Changing a minibinder against a Rickettsia ferredoxin

The target is the 2Fe-2S ferredoxin of Rickettsia bellii.

Target sequence: MSKTIKVTFVINNGEEKIIEAPLGLSILEVAHSNSIDLEGACEGSLACATCHVILEEEFYNKLEKPKEEEEDMLDLAFGLTDTSRLGCQIILTEKLDGIKVRLPSATRNIK

Starting binder: SSKEFIAQMKAIRKLIKRMTDLEEFEEIVNALIRLMREFPEHLNALAQVVQKLKEYAEETGDPEYRRLGDEAIDVWFDVEARQ

Here is the predicted structure of the unmutated complex.
Amino acid sequence: MSKTIKVTFVINNGEEKIIEAPLGLSILEVAHSNSIDLEGACEGSLACATCHVILEEEFYNKLEKPKEEEEDMLDLAFGLTDTSRLGCQIILTEKLDGIKVRLPSATRNIK
Amino acid sequence: SSKEFIAQMKAIRKLIKRMTDLEEFEEIVNALIRLMREFPEHLNALAQVVQKLKEYAEETGDPEYRRLGDEAIDVWFDVEARQ
């Protein structure tokens, strides 16, 4: 029997979208399967930081430390915070039930 | 291809991490410009690099870094306009 957990996405306008998601999917995969506008331009290959999400400290502390490759790519992310991760690297497990991730602004201002 | 883009993005990340002077900064800007023109479908991912270089240039206070950062920005918008 496949078990699901509750995942909440907080999008740019503060709207919360609550998804029941199967274990084993990444946050990026859940977002794409449920029409959540999380970009992920490199499709989880760690070649970009467009799947950047911001977590609550409680859930951030439950994750394994990011690998060096993820840390290096996160350095390119706009709006980096102390609880930032790449959504493609967050794999859903039972201990993450109730995880809330905030999407940073979809628009990057280069000017 | 996606494999080629990924490899070149990883190479640029390493160059940025090790960058120490204007000559190296210019090399990174030139590499970024080539990527923007070769992989216009990845402009959003490349925008992250452009923004990081702009921020770095601003931190230096050096007008030559600023000029190079501005060049990367100009190219980004030029390529975007053609999409």
């Amino acid at each position: 029997m496949s078990k699901t957990i509750k995942v909440t996405f907080v999008i740019n306008n503060g709207e919360e979208k609550i998804i029941e998601a199967p274990l084993g999917l990444s946050i990026l995969e859940v977002a794409h399967s449920n029409s959540i506008d999380l970009e992920g331009a490199c499709e989880g290959s760690l070649a970009c930081a467009t799947c950047h999400v911001i977590l609550e400290e409680e859930f951030y502390n439950k994750l394994e430390k990011p690998k060096e490759e993820e840390e290096d790519m996160l350095d390119l992310a706009f709006g980096l915070t102390d609880t930032s991760r790449l959504g493609c690297q967050i794999i859903l497990t039972e201990k993450l039930d109730g995880i809330k991730v905030r999407l940073p602004s979809a628009t990057r201002n280069i000017k | 291809s996606s494999k080629e883009f990924i490899a070149q993005m990883k190479a640029i990340r390493k160059l940025i991490k090790r960058m120490t002077d204007l000559e190296e900064f210019e090399e990174i800007v030139n590499a970024l410009i080539r990527l923007m023109r070769e992989f216009p479908e990845h402009l959003n991912a490349l925008a992250q690099v452009v923004q990081k270089l702009k921020e770095y240039a601003e931190e230096t206070g050096d007008p030559e870094y600023r000029r190079l950062g501005d060049e990367a920005i100009d190219v980004w918008f030029d390529v975007e306009a053609r999409q």

All structures and outcomes here are computer predictions of binding, and none has been measured.

Q: In the starting binder, our reference, Gln48 of helix 3 rests against the target's Ala49 and Thr50 and hydrogen bonds to the Ala49 backbone. What does Q48E do?

A: Predicted binding is unchanged, so the reference stays. Glu48 lies against the target's Ala49 and Phe78 without the hydrogen bond. Glutamate is close to glutamine in size, which may let it fill much the same space.

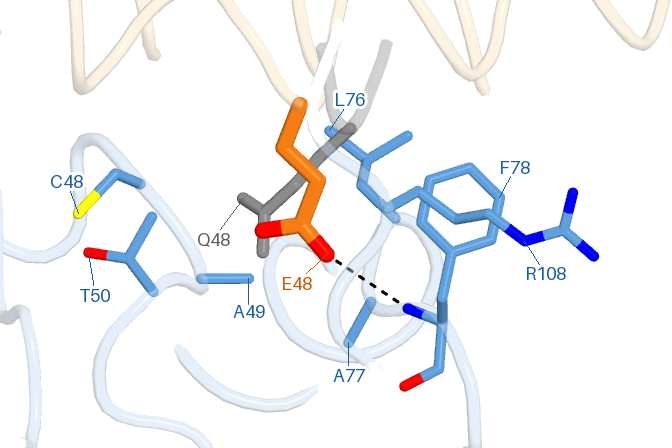
Q48E near the target's Ala49, Thr50 and Phe78, with the old side chain gray, the new one orange and target residues blue. Each close-up shows one of several predicted models, with close polar atoms joined by dashes; the text goes by what most predictions agree on, which may be fewer bonds.

Q: The binder's Ile12, in helix 1, has no lasting contact with the target. What if I12L accompanies Q48E?

A: The pair is predicted to be harmless, and is not kept. Leu12 also stays clear of the target, while Glu48 now hydrogen bonds to the backbone of the target's Ala49 and Thr50. A carboxylate can accept bonds from backbone NH groups, though here this brings no advantage.

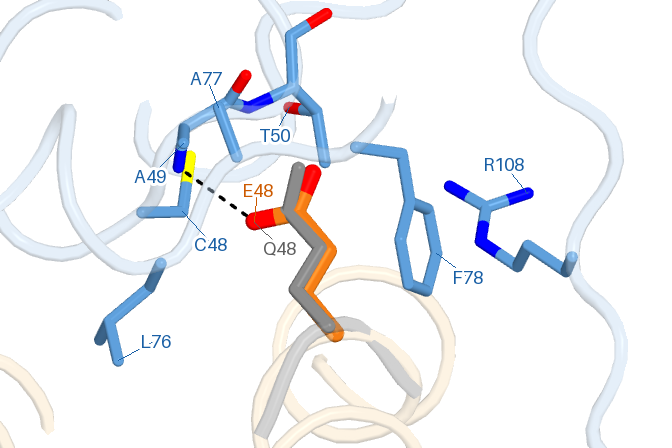
Q48E with the target's Ala49, Thr50 and Phe78.

Q: The binder's Arg34, in helix 2, is likewise off the interface. How does R34T fare together with Q48E?

A: The design ranks level with the reference, which stands. Thr34 does not engage the target. Glu48 bonds to the target's Ala49 backbone and reaches Thr50, Phe78 and Arg108, yet meeting a positively charged residue yields no evident gain.

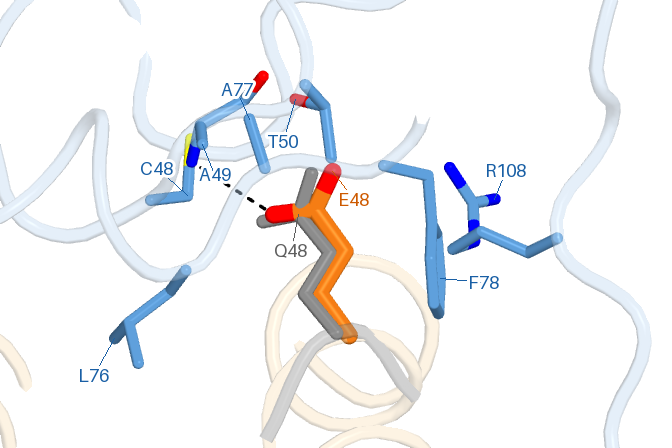
Q48E beside the target's Ala49, Thr50, Phe78 and Arg108.

Q: Phe39 sits in a binder loop, with no regular partner on the target. Does F39H matter?

A: Computed binding holds steady, and the change is dropped. His39 finds no partner either, which probably explains why a more polar ring is tolerated.

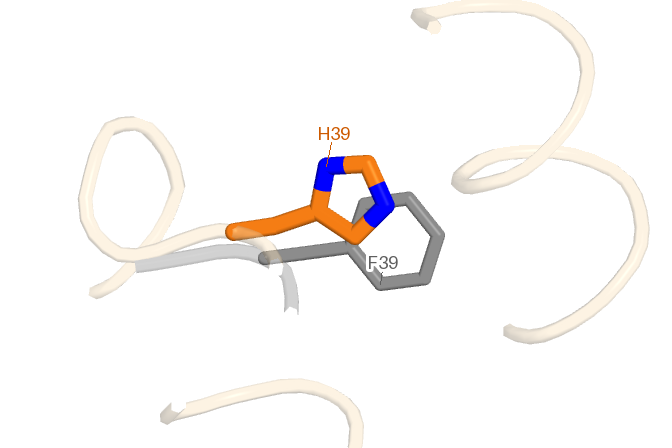
F39H, with no target residue near enough to draw.

Q: The binder's Gln51, in helix 3, only grazes the target's Phe78, Asn109 and Ile110. What follows from Q51S?

A: It is predicted to be harmless, but is not adopted. The shorter Ser51 hydrogen bonds to the target's Asn109, perhaps just making up for the light contacts of glutamine.

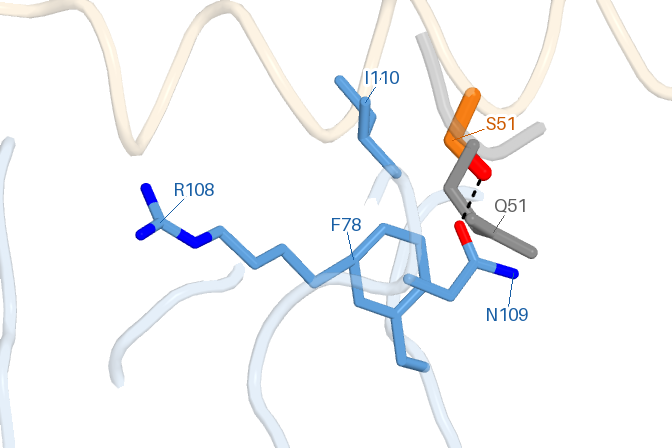
Q51S near the target's Phe78, Asn109 and Ile110.

Q: Neither Ile12 nor Glu64, in the binder's helix 4, holds on to the target. What about I12L with E64R?

A: Predicted binding is unchanged, and so is the reference. Both new residues remain off the interface, so the charge reversal is presumably too remote to matter.

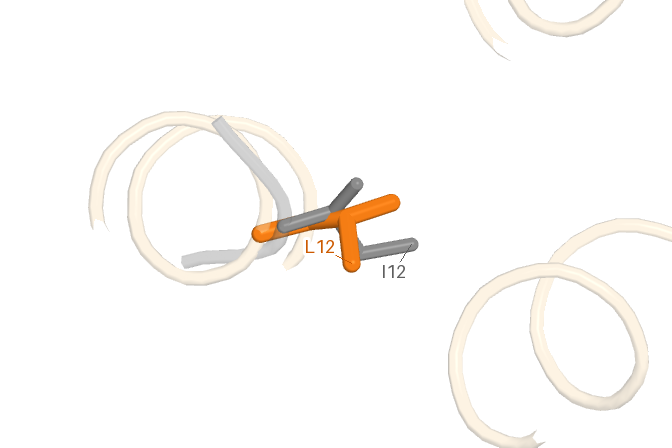
I12L, with no target residue in drawing range.

Q: The binder's Phe77, in helix 4, leans on the target's Ile110 and Lys111. What happens when F77G removes its side chain?

A: The design ranks about the same and is set aside. Gly77 loses those contacts, while the binder's Gln51 settles against the target's Phe78. The ring seems dispensable, possibly because other binder residues also cover Ile110.

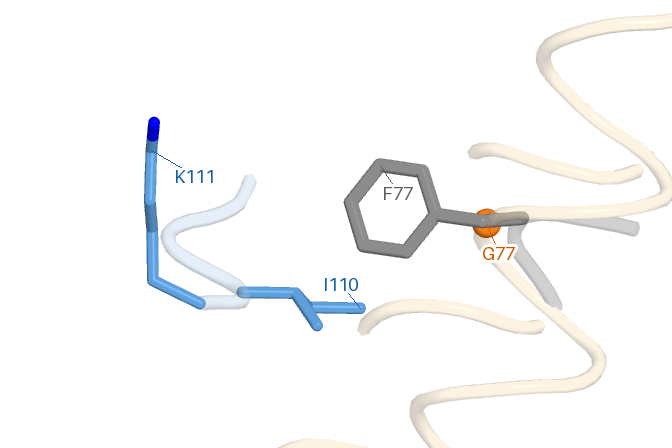
F77G opposite the target's Ile110 and Lys111.

Q: The binder's Lys10, in helix 1, forms a salt bridge with the target's Glu69. Its Lys52, in helix 3, bonds to the backbone of the target's Asp75 and touches Leu76. How do K10I and K52E fare together?

A: They underperform in silico and are discarded. The complex cannot be placed reliably, so the new contacts are unknown. Removing positive charge and adding negative charge opposite an acidic helix is a plausible cause, but neither change can be blamed individually.

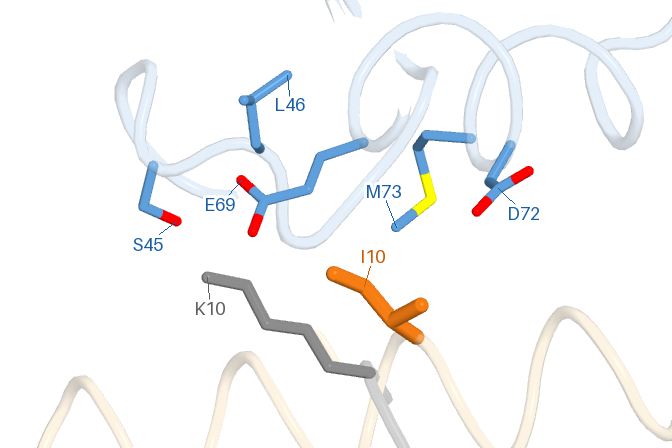
K10I near the target's Ser45, Glu69, Asp72 and Met73.

Q: The binder's Arg13, in helix 1, lies against the target's Asp72 and Met73, and its Ile73, in helix 4, against Ile110. What do R13K and I73M do?

A: Computed binding stays where it was, and neither is kept. Lys13 retains the target's Met73, and the binder's new Met73 touches Ile110 and Lys111. Each change preserves the character of the side chain, which may be enough.

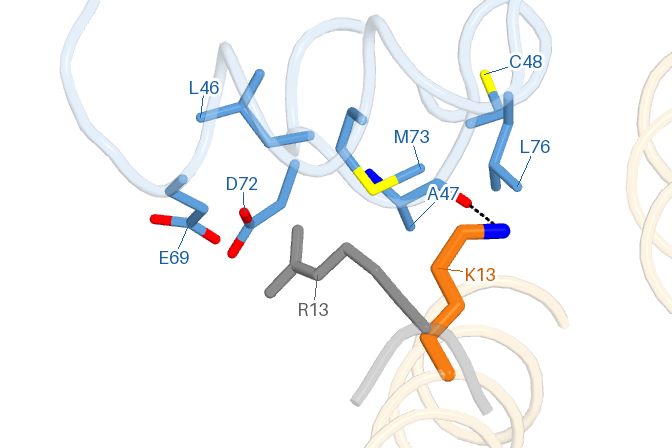
R13K facing the target's Glu69, Asp72 and Met73.

Q: Ser2, at the start of the binder's helix 1, has no stable target contact, and its Glu55, in helix 3, just brushes the target's Phe78. What comes of S2N with E55R?

A: Predicted binding is improved, and this design becomes the reference. Asn2 hydrogen bonds to the target's Ala41 backbone, while Arg55 has no lasting partner. The binder also shifts: His42 meets the target's Ala41, Ala47 meets Phe78, Arg13 bonds to the Leu46 backbone, and Lys10 gives up its salt bridge. The amide may anchor the helix tip, and arginine may suit the acidic surface better than glutamate, but the trial cannot separate these effects.

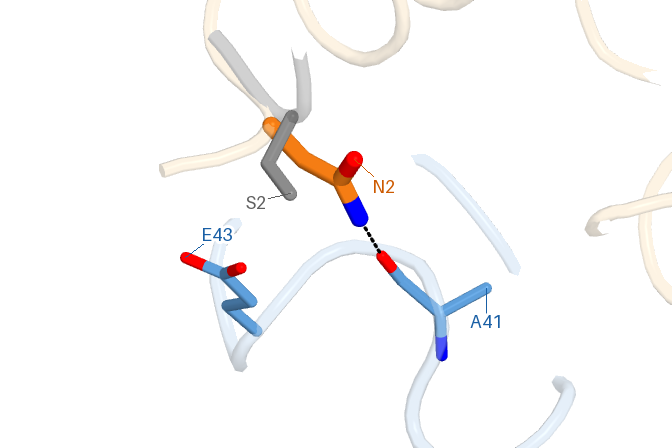
S2N beside the target's Ala41 and Glu43, with the old binder laid onto the new pose.

Q: With the binder's Asn2 bonded to the target's Ala41 backbone and its Ile6, also in helix 1, resting on Cys42, what do N2L and I6A do?

A: Computed binding goes down, so the reference stays. Leu2 only skims the target's Cys42, Glu43 and Ser45, and Ala6 hardly reaches Ser45 and Ala47. Leucine's side chain cannot hydrogen bond and alanine fills less space, so either could loosen this end of the helix.

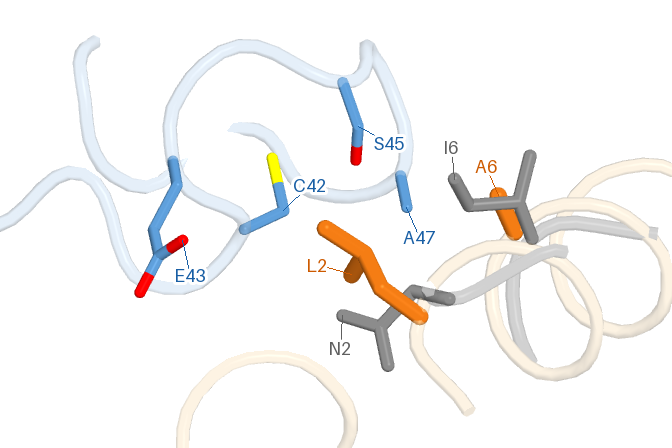
N2L and I6A by the target's Cys42, Glu43, Ser45 and Ala47, with the old binder laid onto the new pose.

Q: The binder's Gln51 now lies against the target's Phe78. What is the effect of Q51E?

A: It is predicted to be harmful and is rejected. Glu51 contacts the target's Arg108, Asn109 and Ile110, bonding to the backbone of the latter two, while the binder's Asn2 and His42 lose Ala41. The new bonds may draw the binder out of a better pose.

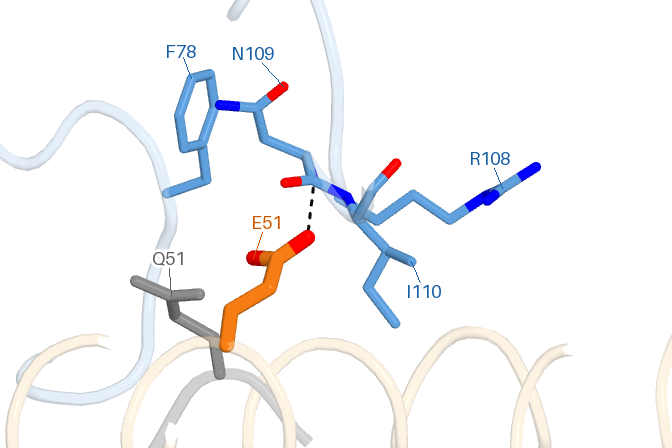
Q51E among the target's Phe78, Arg108, Asn109 and Ile110.

Q: The binder's Ile16, in helix 1, makes no persistent contact with the target. What does I16L do?

A: It outperforms the reference in silico and replaces it. Leu16 is also off the interface, so its own contacts do not explain the gain. Elsewhere, the binder's Lys17 gains a salt bridge with the target's Glu68, and Ile6 reaches Glu43. Leucine favors helices more than isoleucine does and might seat helix 1 better.

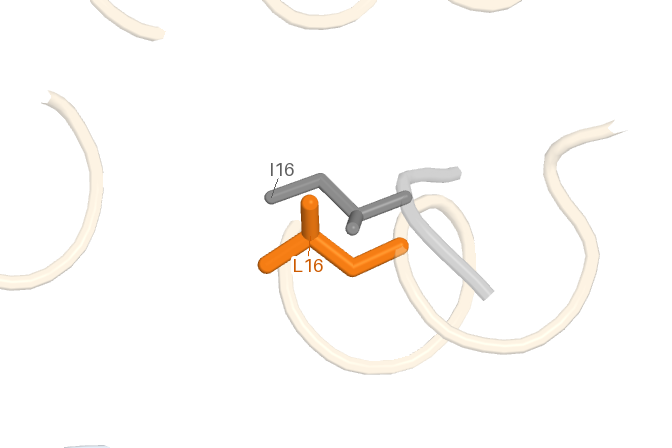
I16L, with no target residue close enough to show.

Q: The binder's Lys10 now only brushes the target's Ser45 and Ala47. How does K10E fare?

A: It ranks worse and is not kept. Glu10 makes the same faint contacts, so these do not account for the loss. Repulsion from the target's acidic helix, home to Glu69 and Asp72, is a reasonable guess.

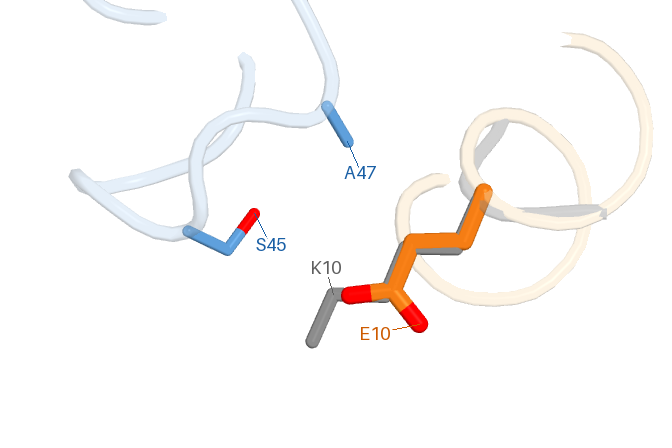
K10E near the target's Ser45 and Ala47.

Q: With the binder's Lys10 still grazing the target's Ser45 and Ala47, and Gln51 against Phe78, what about K10R plus Q51R?

A: Predicted binding is reduced, and the reference stands. Arg10 touches the target's Ser45 and bonds to its backbone, while Arg51 stays on Phe78. The contacts offer no clear cause, though one of these bulky charged groups may be costly to bury.

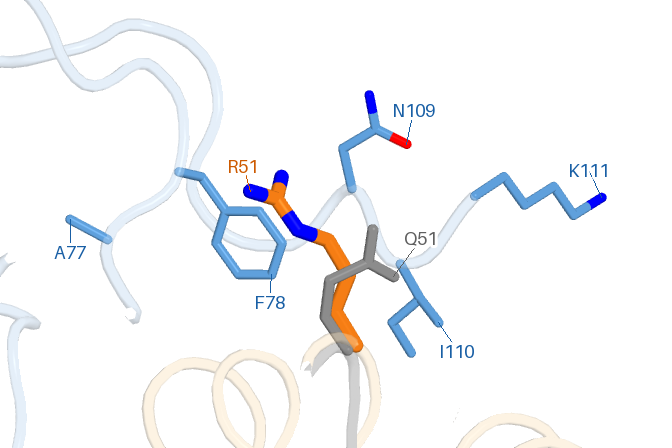
Q51R beside the target's Phe78, Asn109 and Ile110.

Q: The binder's Lys10 remains in light contact with the target's Ser45 and Ala47. Its Gln48 bonds to the Ala49 backbone and touches Ala49, Leu76 and Phe78. What do K10L and Q48E do together?

A: Computed binding goes up, and both are carried into a new reference. Leu10 sits against the target's Ala47, a nonpolar match. Glu48 keeps glutamine's contacts and adds a bond to the Thr50 backbone, while the binder's Lys54 bonds to the backbone of the target's Ile110. Q48E was neutral earlier, which hints at a role for leucine, but that was in a different reference, so the credit belongs to the pair.

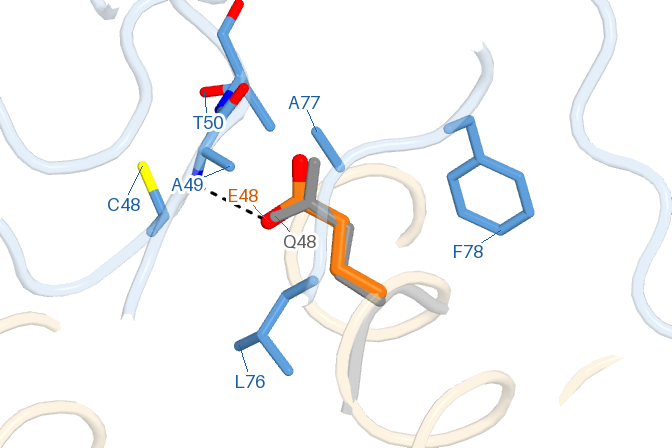
Q48E against the target's Ala49, Thr50, Leu76 and Phe78.

Q: The binder's Asn2 hydrogen bonds to the target's Glu43 and the Ala41 backbone, and its loop residue His42 rests on Ala41. What follows from N2R with H42S?

A: The design ranks far worse, and both are discarded. Arg2 keeps the Ala41 bond but merely touches Glu43, Ser42 loses hold of the target, and the binder's Asn44 no longer lies against Glu39. The grip on this target loop probably weakens, through either change or both.

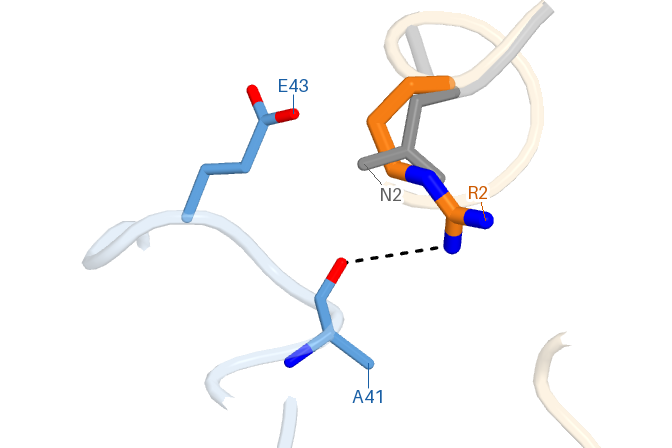
N2R next to the target's Ala41 and Glu43.

The best design overall carries S2N, K10L, I16L, Q48E and E55R. It ranks far better than the start, and its interface is predicted with confidence.

Final binder: SNKEFIAQMLAIRKLLKRMTDLEEFEEIVNALIRLMREFPEHLNALAEVVQKLKRYAEETGDPEYRRLGDEAIDVWFDVEARQ

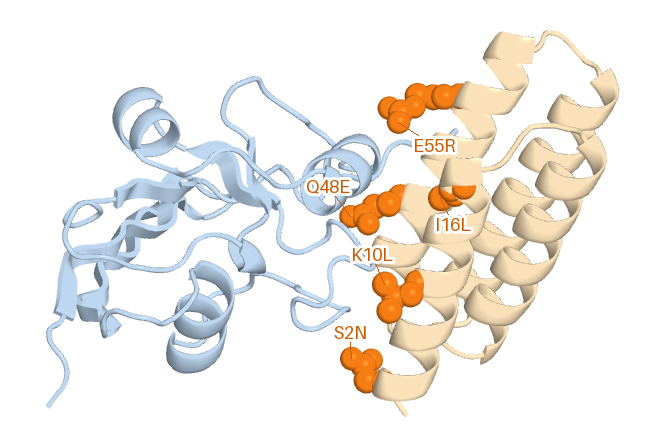
The final complex, with the target pale blue, the binder pale orange and the side chains that differ from the start as orange spheres.

Along the target's loop from Glu39 to Thr50, the predictions favor a binder with hydrogen-bonding Asn2, Asn44 and Glu48 (or glutamine), a histidine at 42 against Ala41, and nonpolar Ile6, Met9 and Leu10. Several of these were tested only in pairs, and Met9 and Asn44 were never varied.

Facing the target's acidic helix, they favor positive binder side chains: Lys17 pairs with Glu68 and Asp72, Lys52 with Asp75, and Arg55 ends up bonded to the Asp75 backbone, while Arg13 lies against Met73. The binder's Ala47 and neutral Gln51 cover the target's Phe78, and its Val50, Lys54, Trp76 and Phe77 meet Ile110, although Phe77 was dispensable in the starting design. Away from the interface, leucine is preferred to isoleucine at binder position 16.

The predictions argue against glutamate at binder positions 10 and 51. They also disfavor the pairs K10I with K52E, K10R with Q51R, N2L with I6A and, most of all, N2R with H42S.